Scientist: The target is an Lcl C-terminal domain-containing protein from Campylobacterota, with this sequence: MKKIFVLSTLSIAVLYSGFWPDFSFAYEHGKGNVDKNFARDNKKQIVLDKKDKKFYYDAKPSKKMNYHDAVQYCEKMDYLGYTKWQLPTKEEMRSLLELSRRDVTVKHAFKHIQKGIYWSSTKDRKNEAWYFDFELGRYFVADMNKKFYALCVGREK

The starting minibinder is: SRKKALKKFEKALKNFEKALKTGKGIKDTYASVMKALSALEDKYGFSDEELKGYKKRLKKSFKILAEIEAQ

Colleague: Every structure and binding outcome here comes from computation, not from experiment.

Scientist: What does L58F do, in the binder's third helix?

Colleague: Predicted binding is weaker. L58 rests against L136, in a target loop, and with phenylalanine the binder cannot be placed reliably. The larger, rigid ring may fit poorly against that leucine. The starting design remains the current lead.

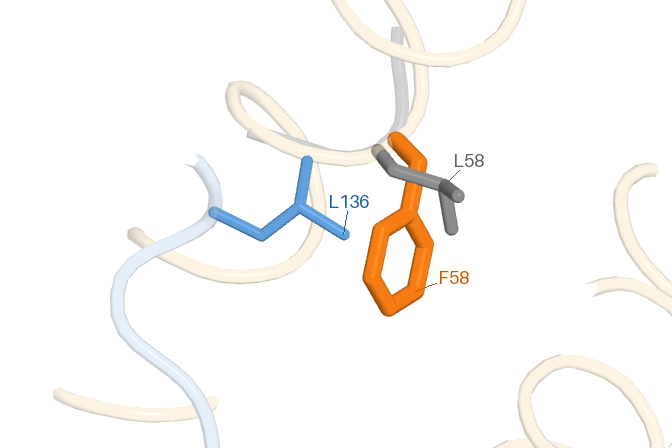
L58F near target L136, overlaid on the earlier pose, with the old side chain gray, the new one orange and target residues blue. In every panel, a dashed line is a polar contact in that particular model; the discussion ignores those that don't recur across predictions.

Scientist: And L58V together with F62Y, one turn further along?

Colleague: This variant is also predicted to bind more weakly. L58 touches the target's L136, and F62 touches both L136 and R138. Valine shortens one side chain while tyrosine adds a hydroxyl to the other. The resulting pose is uncertain, and either change could be responsible.

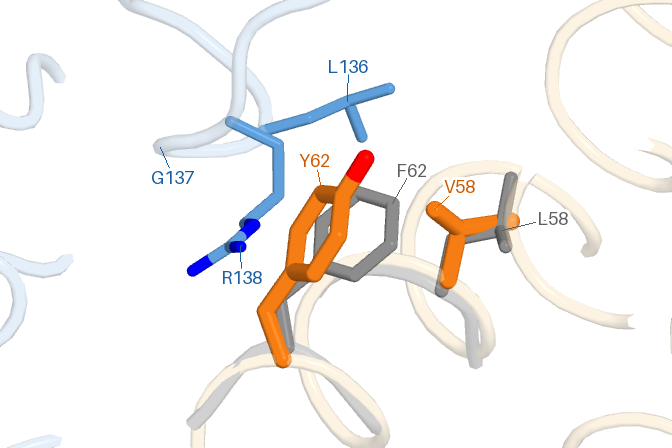
L58V and F62Y, overlaid on the earlier pose, beside target L136, G137 and R138.

Scientist: What about F62L alone?

Colleague: Predicted binding is much stronger. Leucine keeps the contacts with target L136 and R138, but the binder shifts. In its second helix, M34 and L37 now lie against R138, and E41 forms a salt bridge with it. The smaller side chain probably lets the binder settle around that arginine, whose long stem can take nonpolar contacts while its tip pairs with an acid. F62L enters the current lead.

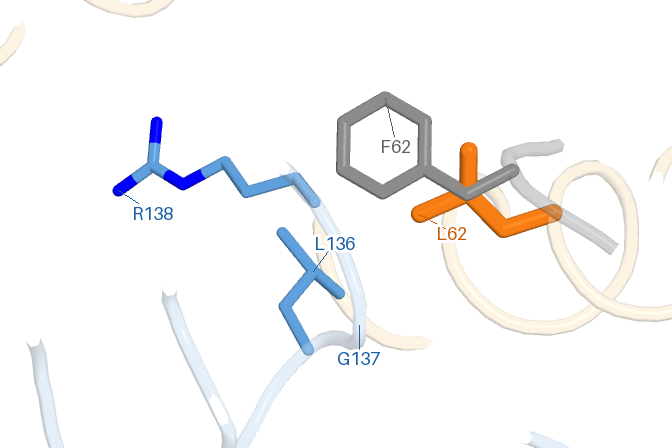
F62L beside target L136, G137 and R138.

Scientist: Suppose E10K, in the first helix, is combined with L62F.

Colleague: The prediction is for far weaker binding, with no dependable placement. Binder E10 has no lasting contact with the target, whereas L62 sits against L136 and R138. Restoring the ring undoes the previous gain, so it is the likelier cause, though E10K may contribute.

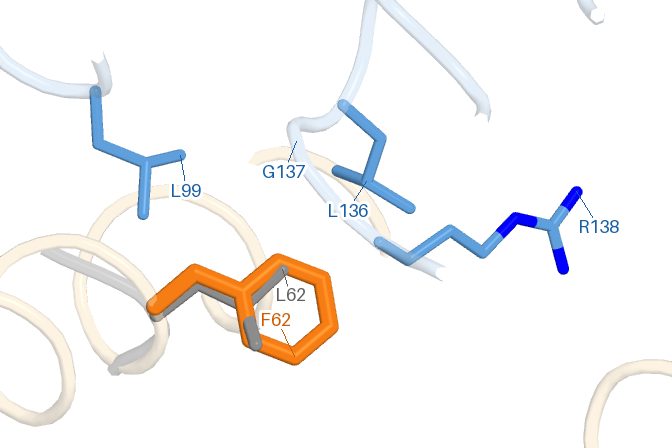
L62F, overlaid on the earlier pose, with target L99, L136, G137 and R138.

Scientist: How does Y30E with E67Q fare?

Colleague: Much weaker binding is predicted. Y30, in the binder's second helix, hydrogen-bonds to the backbone of Y139 in a target strand, while binder E67 makes no regular contact. A shorter, charged glutamate may be unable to replace that bond, but the variant has no clear pose and the changes aren't separated.

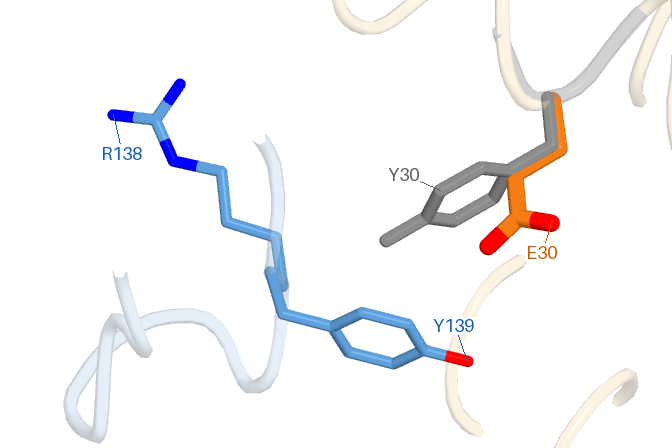
Y30E, overlaid on the earlier pose, near target R138 and Y139.

Scientist: What happens with M34S and E67M?

Colleague: Predicted binding weakens. Binder M34 spans target R138 and F140, but the small, polar serine reaches only F140. Position 67 stays out of contact. The binder also shifts, bringing its K55 against target L136 and away from the positive charge of R138. That sounds helpful, so the lost nonpolar coverage at 34 is a plausible explanation, though it isn't isolated.

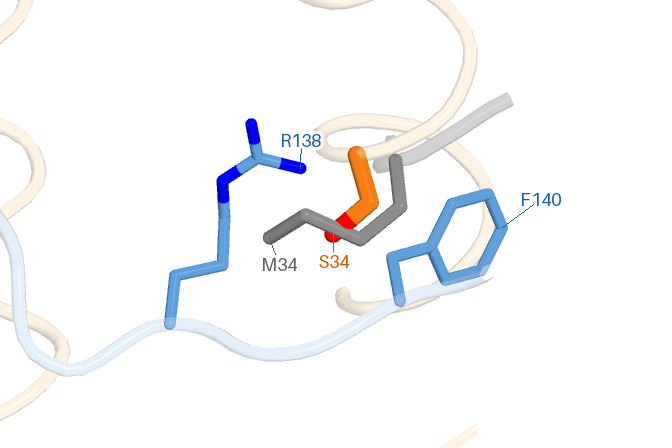
M34S beside target R138 and F140.

Scientist: And K8E paired with L62F?

Colleague: This pair is predicted to bind far more weakly, and its position on the target is unresolved. K8, in the binder's first helix, has no stable target contact to lose. Suspicion again falls on the bulkier ring replacing leucine against target L136 and R138.

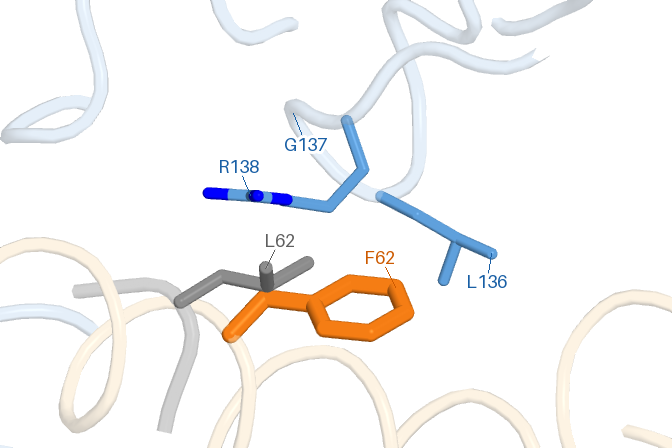
L62F with target L136, G137 and R138.

Scientist: What does E41K do by itself?

Colleague: It makes predicted binding much weaker. The binder's E41 forms a salt bridge with target R138, and lysine swaps that attraction for a like charge. No convincing pose emerges, which suggests that this particular lead relies on the bridge.

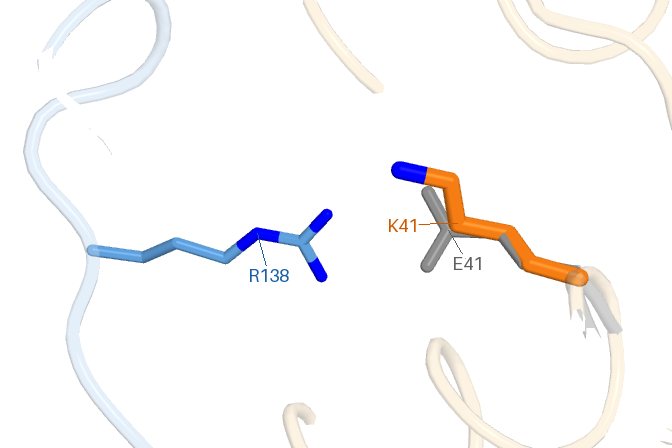
E41K, overlaid on the earlier pose, near target R138.

Scientist: How about K55L, in the third helix?

Colleague: Predicted binding is far weaker, and the binder finds no settled position. Its K55 lies near target R138, so removing the positive charge might have relieved repulsion. The contacts don't explain the loss. In the starting design, though, this lysine pairs with target E135, something leucine cannot do.

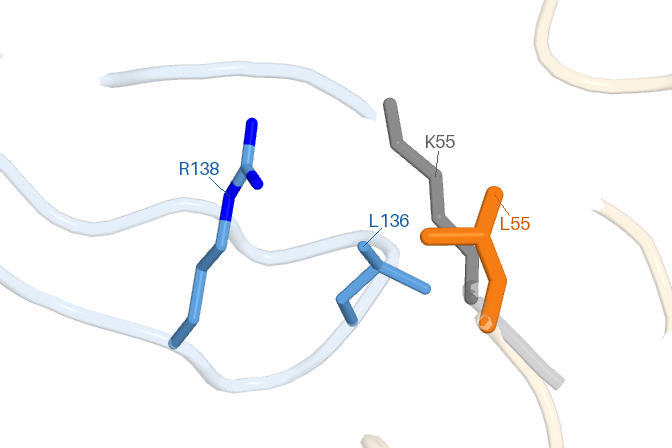
K55L near target L136 and R138.

Scientist: What comes of L20Y with D42Y?

Colleague: Much weaker predicted binding. Binder L20 has no persistent target contact, but D42 forms a salt bridge with K146 in a target loop. Tyrosine cannot supply that negative charge. The lost bridge may matter, or the ring at 20 may disturb the binder's own fold; the pose is too doubtful to tell.

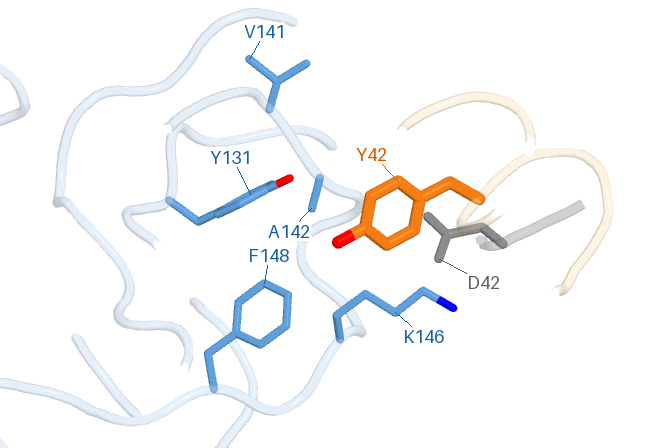
D42Y among target Y131, V141, A142, K146 and F148.

Scientist: Now E69Y and Q71E, at the binder's C-terminal end?

Colleague: Binding is predicted to be much weaker, with no trustworthy pose. In the current lead, E69 pairs with target R94, and the terminal Q71 makes no consistent contact. Tyrosine removes the acid from that pair, and a new acid two residues along apparently doesn't compensate.

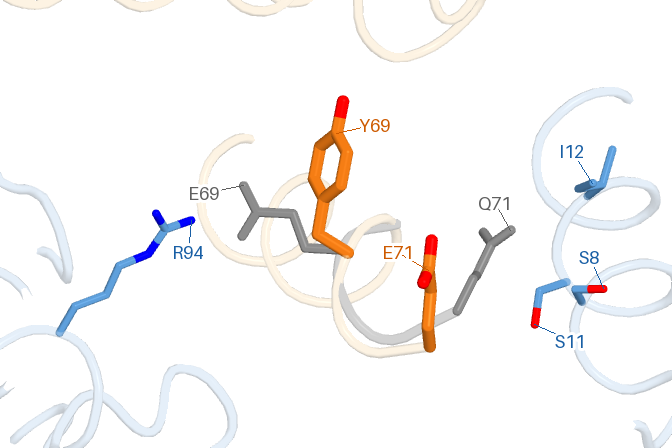
E69Y and Q71E, overlaid on the earlier pose, with target S8, S11, I12 and R94.

Scientist: What about L37M with K55N?

Colleague: Again, the prediction is far weaker binding. Binder L37 leans on target R138, and K55 sits near that arginine's charge. Methionine stays nonpolar but is more flexible, while asparagine is short and neutral. The binder's placement becomes unreliable. Either change could be the cause, although both replacements of K55 have now accompanied large losses.

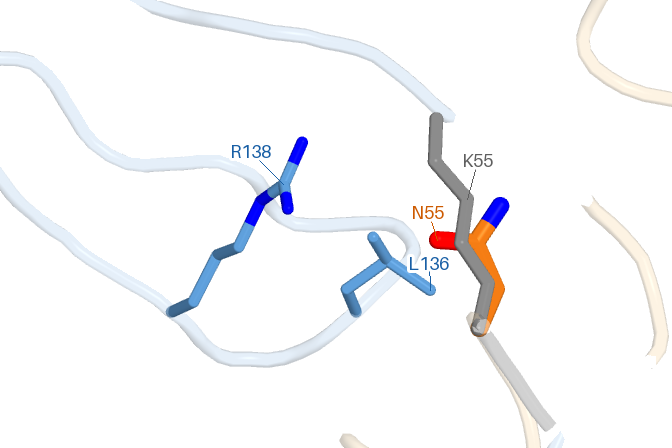
K55N near target L136 and R138.

Scientist: And Y30R with L37E?

Colleague: Predicted binding drops sharply, and no firm pose remains. The changes replace the tyrosine that bonds to target Y139's backbone and the leucine that touches R138. Glutamate might in principle pair with R138, but it gives up nonpolar surface, and arginine at 30 brings another positive charge nearby. Their separate effects are unknown.

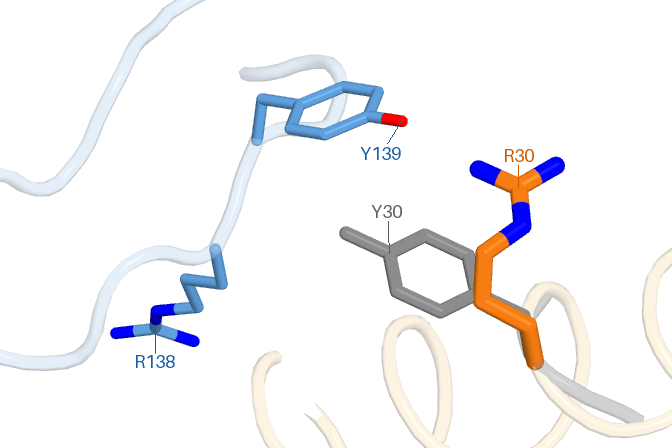
Y30R, overlaid on the earlier pose, near target R138 and Y139.

Scientist: What do K27E and T29A do, in the second helix?

Colleague: Together they make predicted binding stronger. Neither position holds a target contact before or after, but the neighboring binder Y30 now rests against target Y139 as well as bonding to its backbone. The effect is presumably indirect: alanine favors helices more than threonine does, and glutamate suits a helix's N-terminal end. Neither can take sole credit, and both join F62L in the current lead.

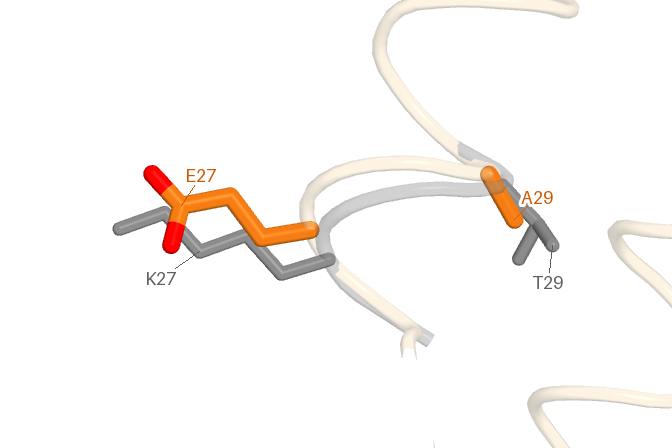
K27E and T29A, with no target residue close enough to be drawn.

Scientist: How does E41K with K43E fare on that lead?

Colleague: It is predicted to bind much more weakly. The bridge from binder E41 to target R138 disappears, K41 only grazes target I117, and position 43 stays out of contact. As the binder shifts, its M34 and L37 leave R138, and its Y30 stops resting on Y139. Y30 instead touches and hydrogen-bonds to R138, and binder K55 pairs with target E135, but these gains seem insufficient.

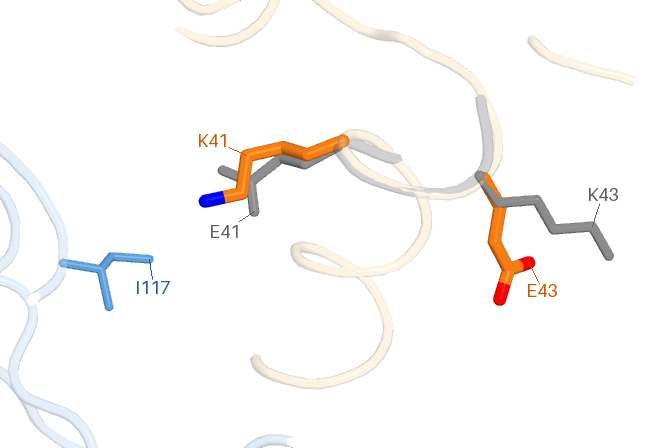
E41K and K43E near target I117, with the old binder laid onto the new pose.

Scientist: And E41K with Y30H?

Colleague: Predicted binding is stronger. Binder H30 trades tyrosine's contacts with target Y139 for a hydrogen bond to R138 and contact with F140. K41 again gives up the R138 bridge and just brushes target I117, while binder M34 and L37 come off R138. Elsewhere, binder K55 pairs with target E135, L65 meets R138, D42 nestles against K146, and the acidic D48 is no longer close to E135.

Scientist: How does that square with the other E41K variants?

Colleague: Both of those keep Y30. The smaller histidine ring may suit an arrangement that doesn't need the E41 bridge. Y30H never appears alone, however, so the gain belongs to the pair, and both changes go into the current lead.

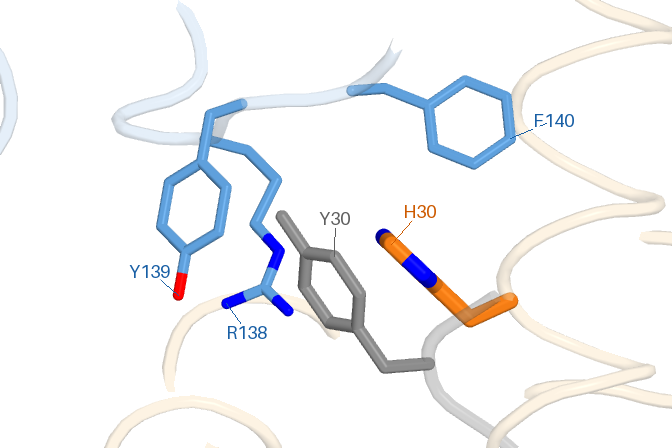
Y30H beside target R138, Y139 and F140.

Scientist: What does E10K do on its own?

Colleague: Predicted binding is essentially unchanged. Neither glutamate nor lysine at this first-helix position engages the target. That supports L62F as the main problem in their earlier pairing, although the background now differs. The change isn't kept.

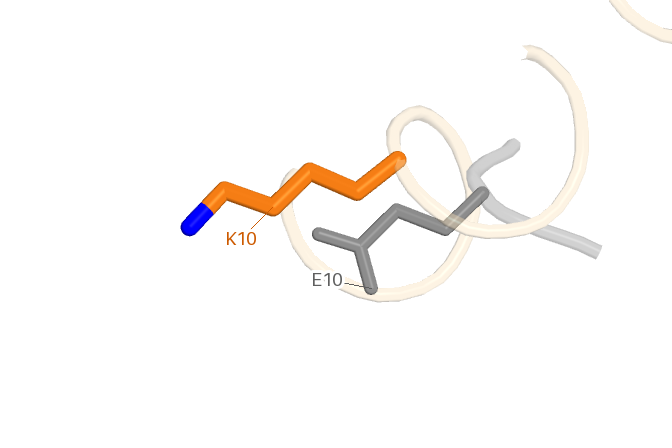
E10K, with no target residue near enough to be shown.

Scientist: And F16L with L62F?

Colleague: Weaker binding is predicted. Binder position 16 stays off the target, and F62 touches L136 and R138 just as leucine does. Binder M34 regains R138, but K55 leaves target L136 and K59 loses its hydrogen bond to the backbone of E135. Like charges also approach: binder D48 near target E135, and binder K55 near target K115. The ring may disturb how the third helix meets this loop, though F16L could also alter the binder's core.

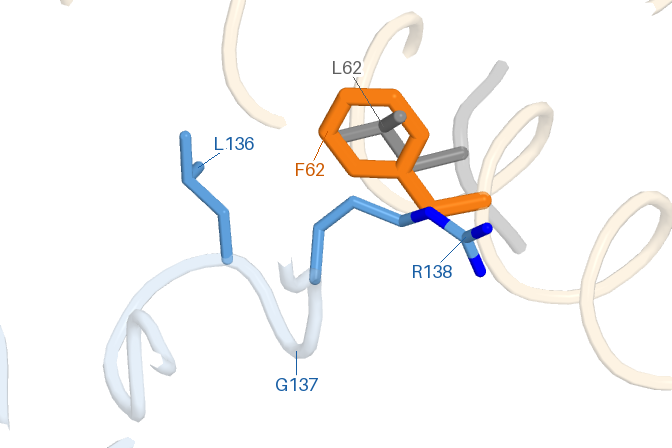
L62F against target L136, G137 and R138.

Scientist: What about K35Y with L65K?

Colleague: Predicted binding is far weaker, and the pose is uncertain. Binder K35 lies against target F140, probably through its carbon chain, and L65 lies against R138. Tyrosine may be too bulky at 35, while lysine at 65 would put a positive charge beside the arginine. Either could account for the loss.

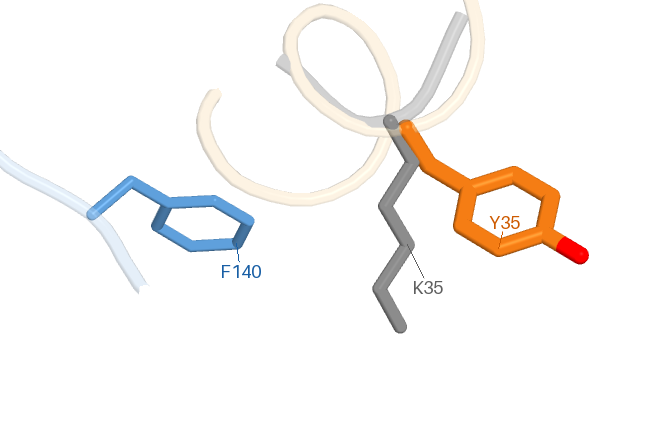
K35Y, overlaid on the earlier pose, near target F140.

Scientist: Which design comes out best overall?

Colleague: The one carrying K27E, T29A, Y30H, E41K and F62L. Its modelled interface is confident, and its predicted binding is much stronger than the starting design's. Its sequence is: SRKKALKKFEKALKNFEKALKTGKGIEDAHASVMKALSALKDKYGFSDEELKGYKKRLKKSLKILAEIEAQ

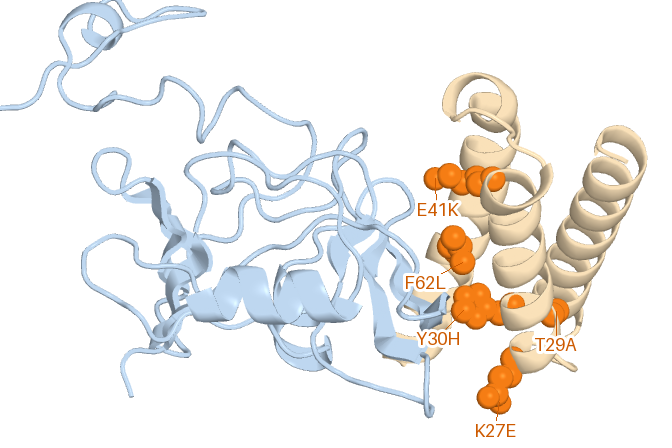
The final complex, with the target pale blue, the binder pale orange and side chains that differ from the start as orange spheres.

Scientist: So what does this target want from a binder?

Colleague: The predictions favor two helices covering target L136, R138 and F140. From the binder's second helix, H30, A31, M34 and K35 surround F140, with H30 also hydrogen-bonding to R138. From the third, L62 covers L136 and R138, and L65 adds nonpolar contact with R138. Leucine rather than phenylalanine at 62 is the clearest single gain.

Around that patch, the predictions favor complementary charges: binder D42 with target K146, K55 with E135, and E69 with R138. Long lysines also reach the target's loops, with binder K59 bonding to the backbone of R102 and E135, and K63 to that of L99. Away from the contacts, E27 and A29 help as a pair.

They argue against aromatic rings at binder positions 58 and 62, and against leucine in place of K55. Less certainly, since these changes come in pairs, they discourage serine at 34, tyrosine at 35, a positive charge at 65 and removing the acids at 42 or 69. Position 41 depends on its surroundings: the predictions favor glutamate alongside Y30, and lysine only in company with H30.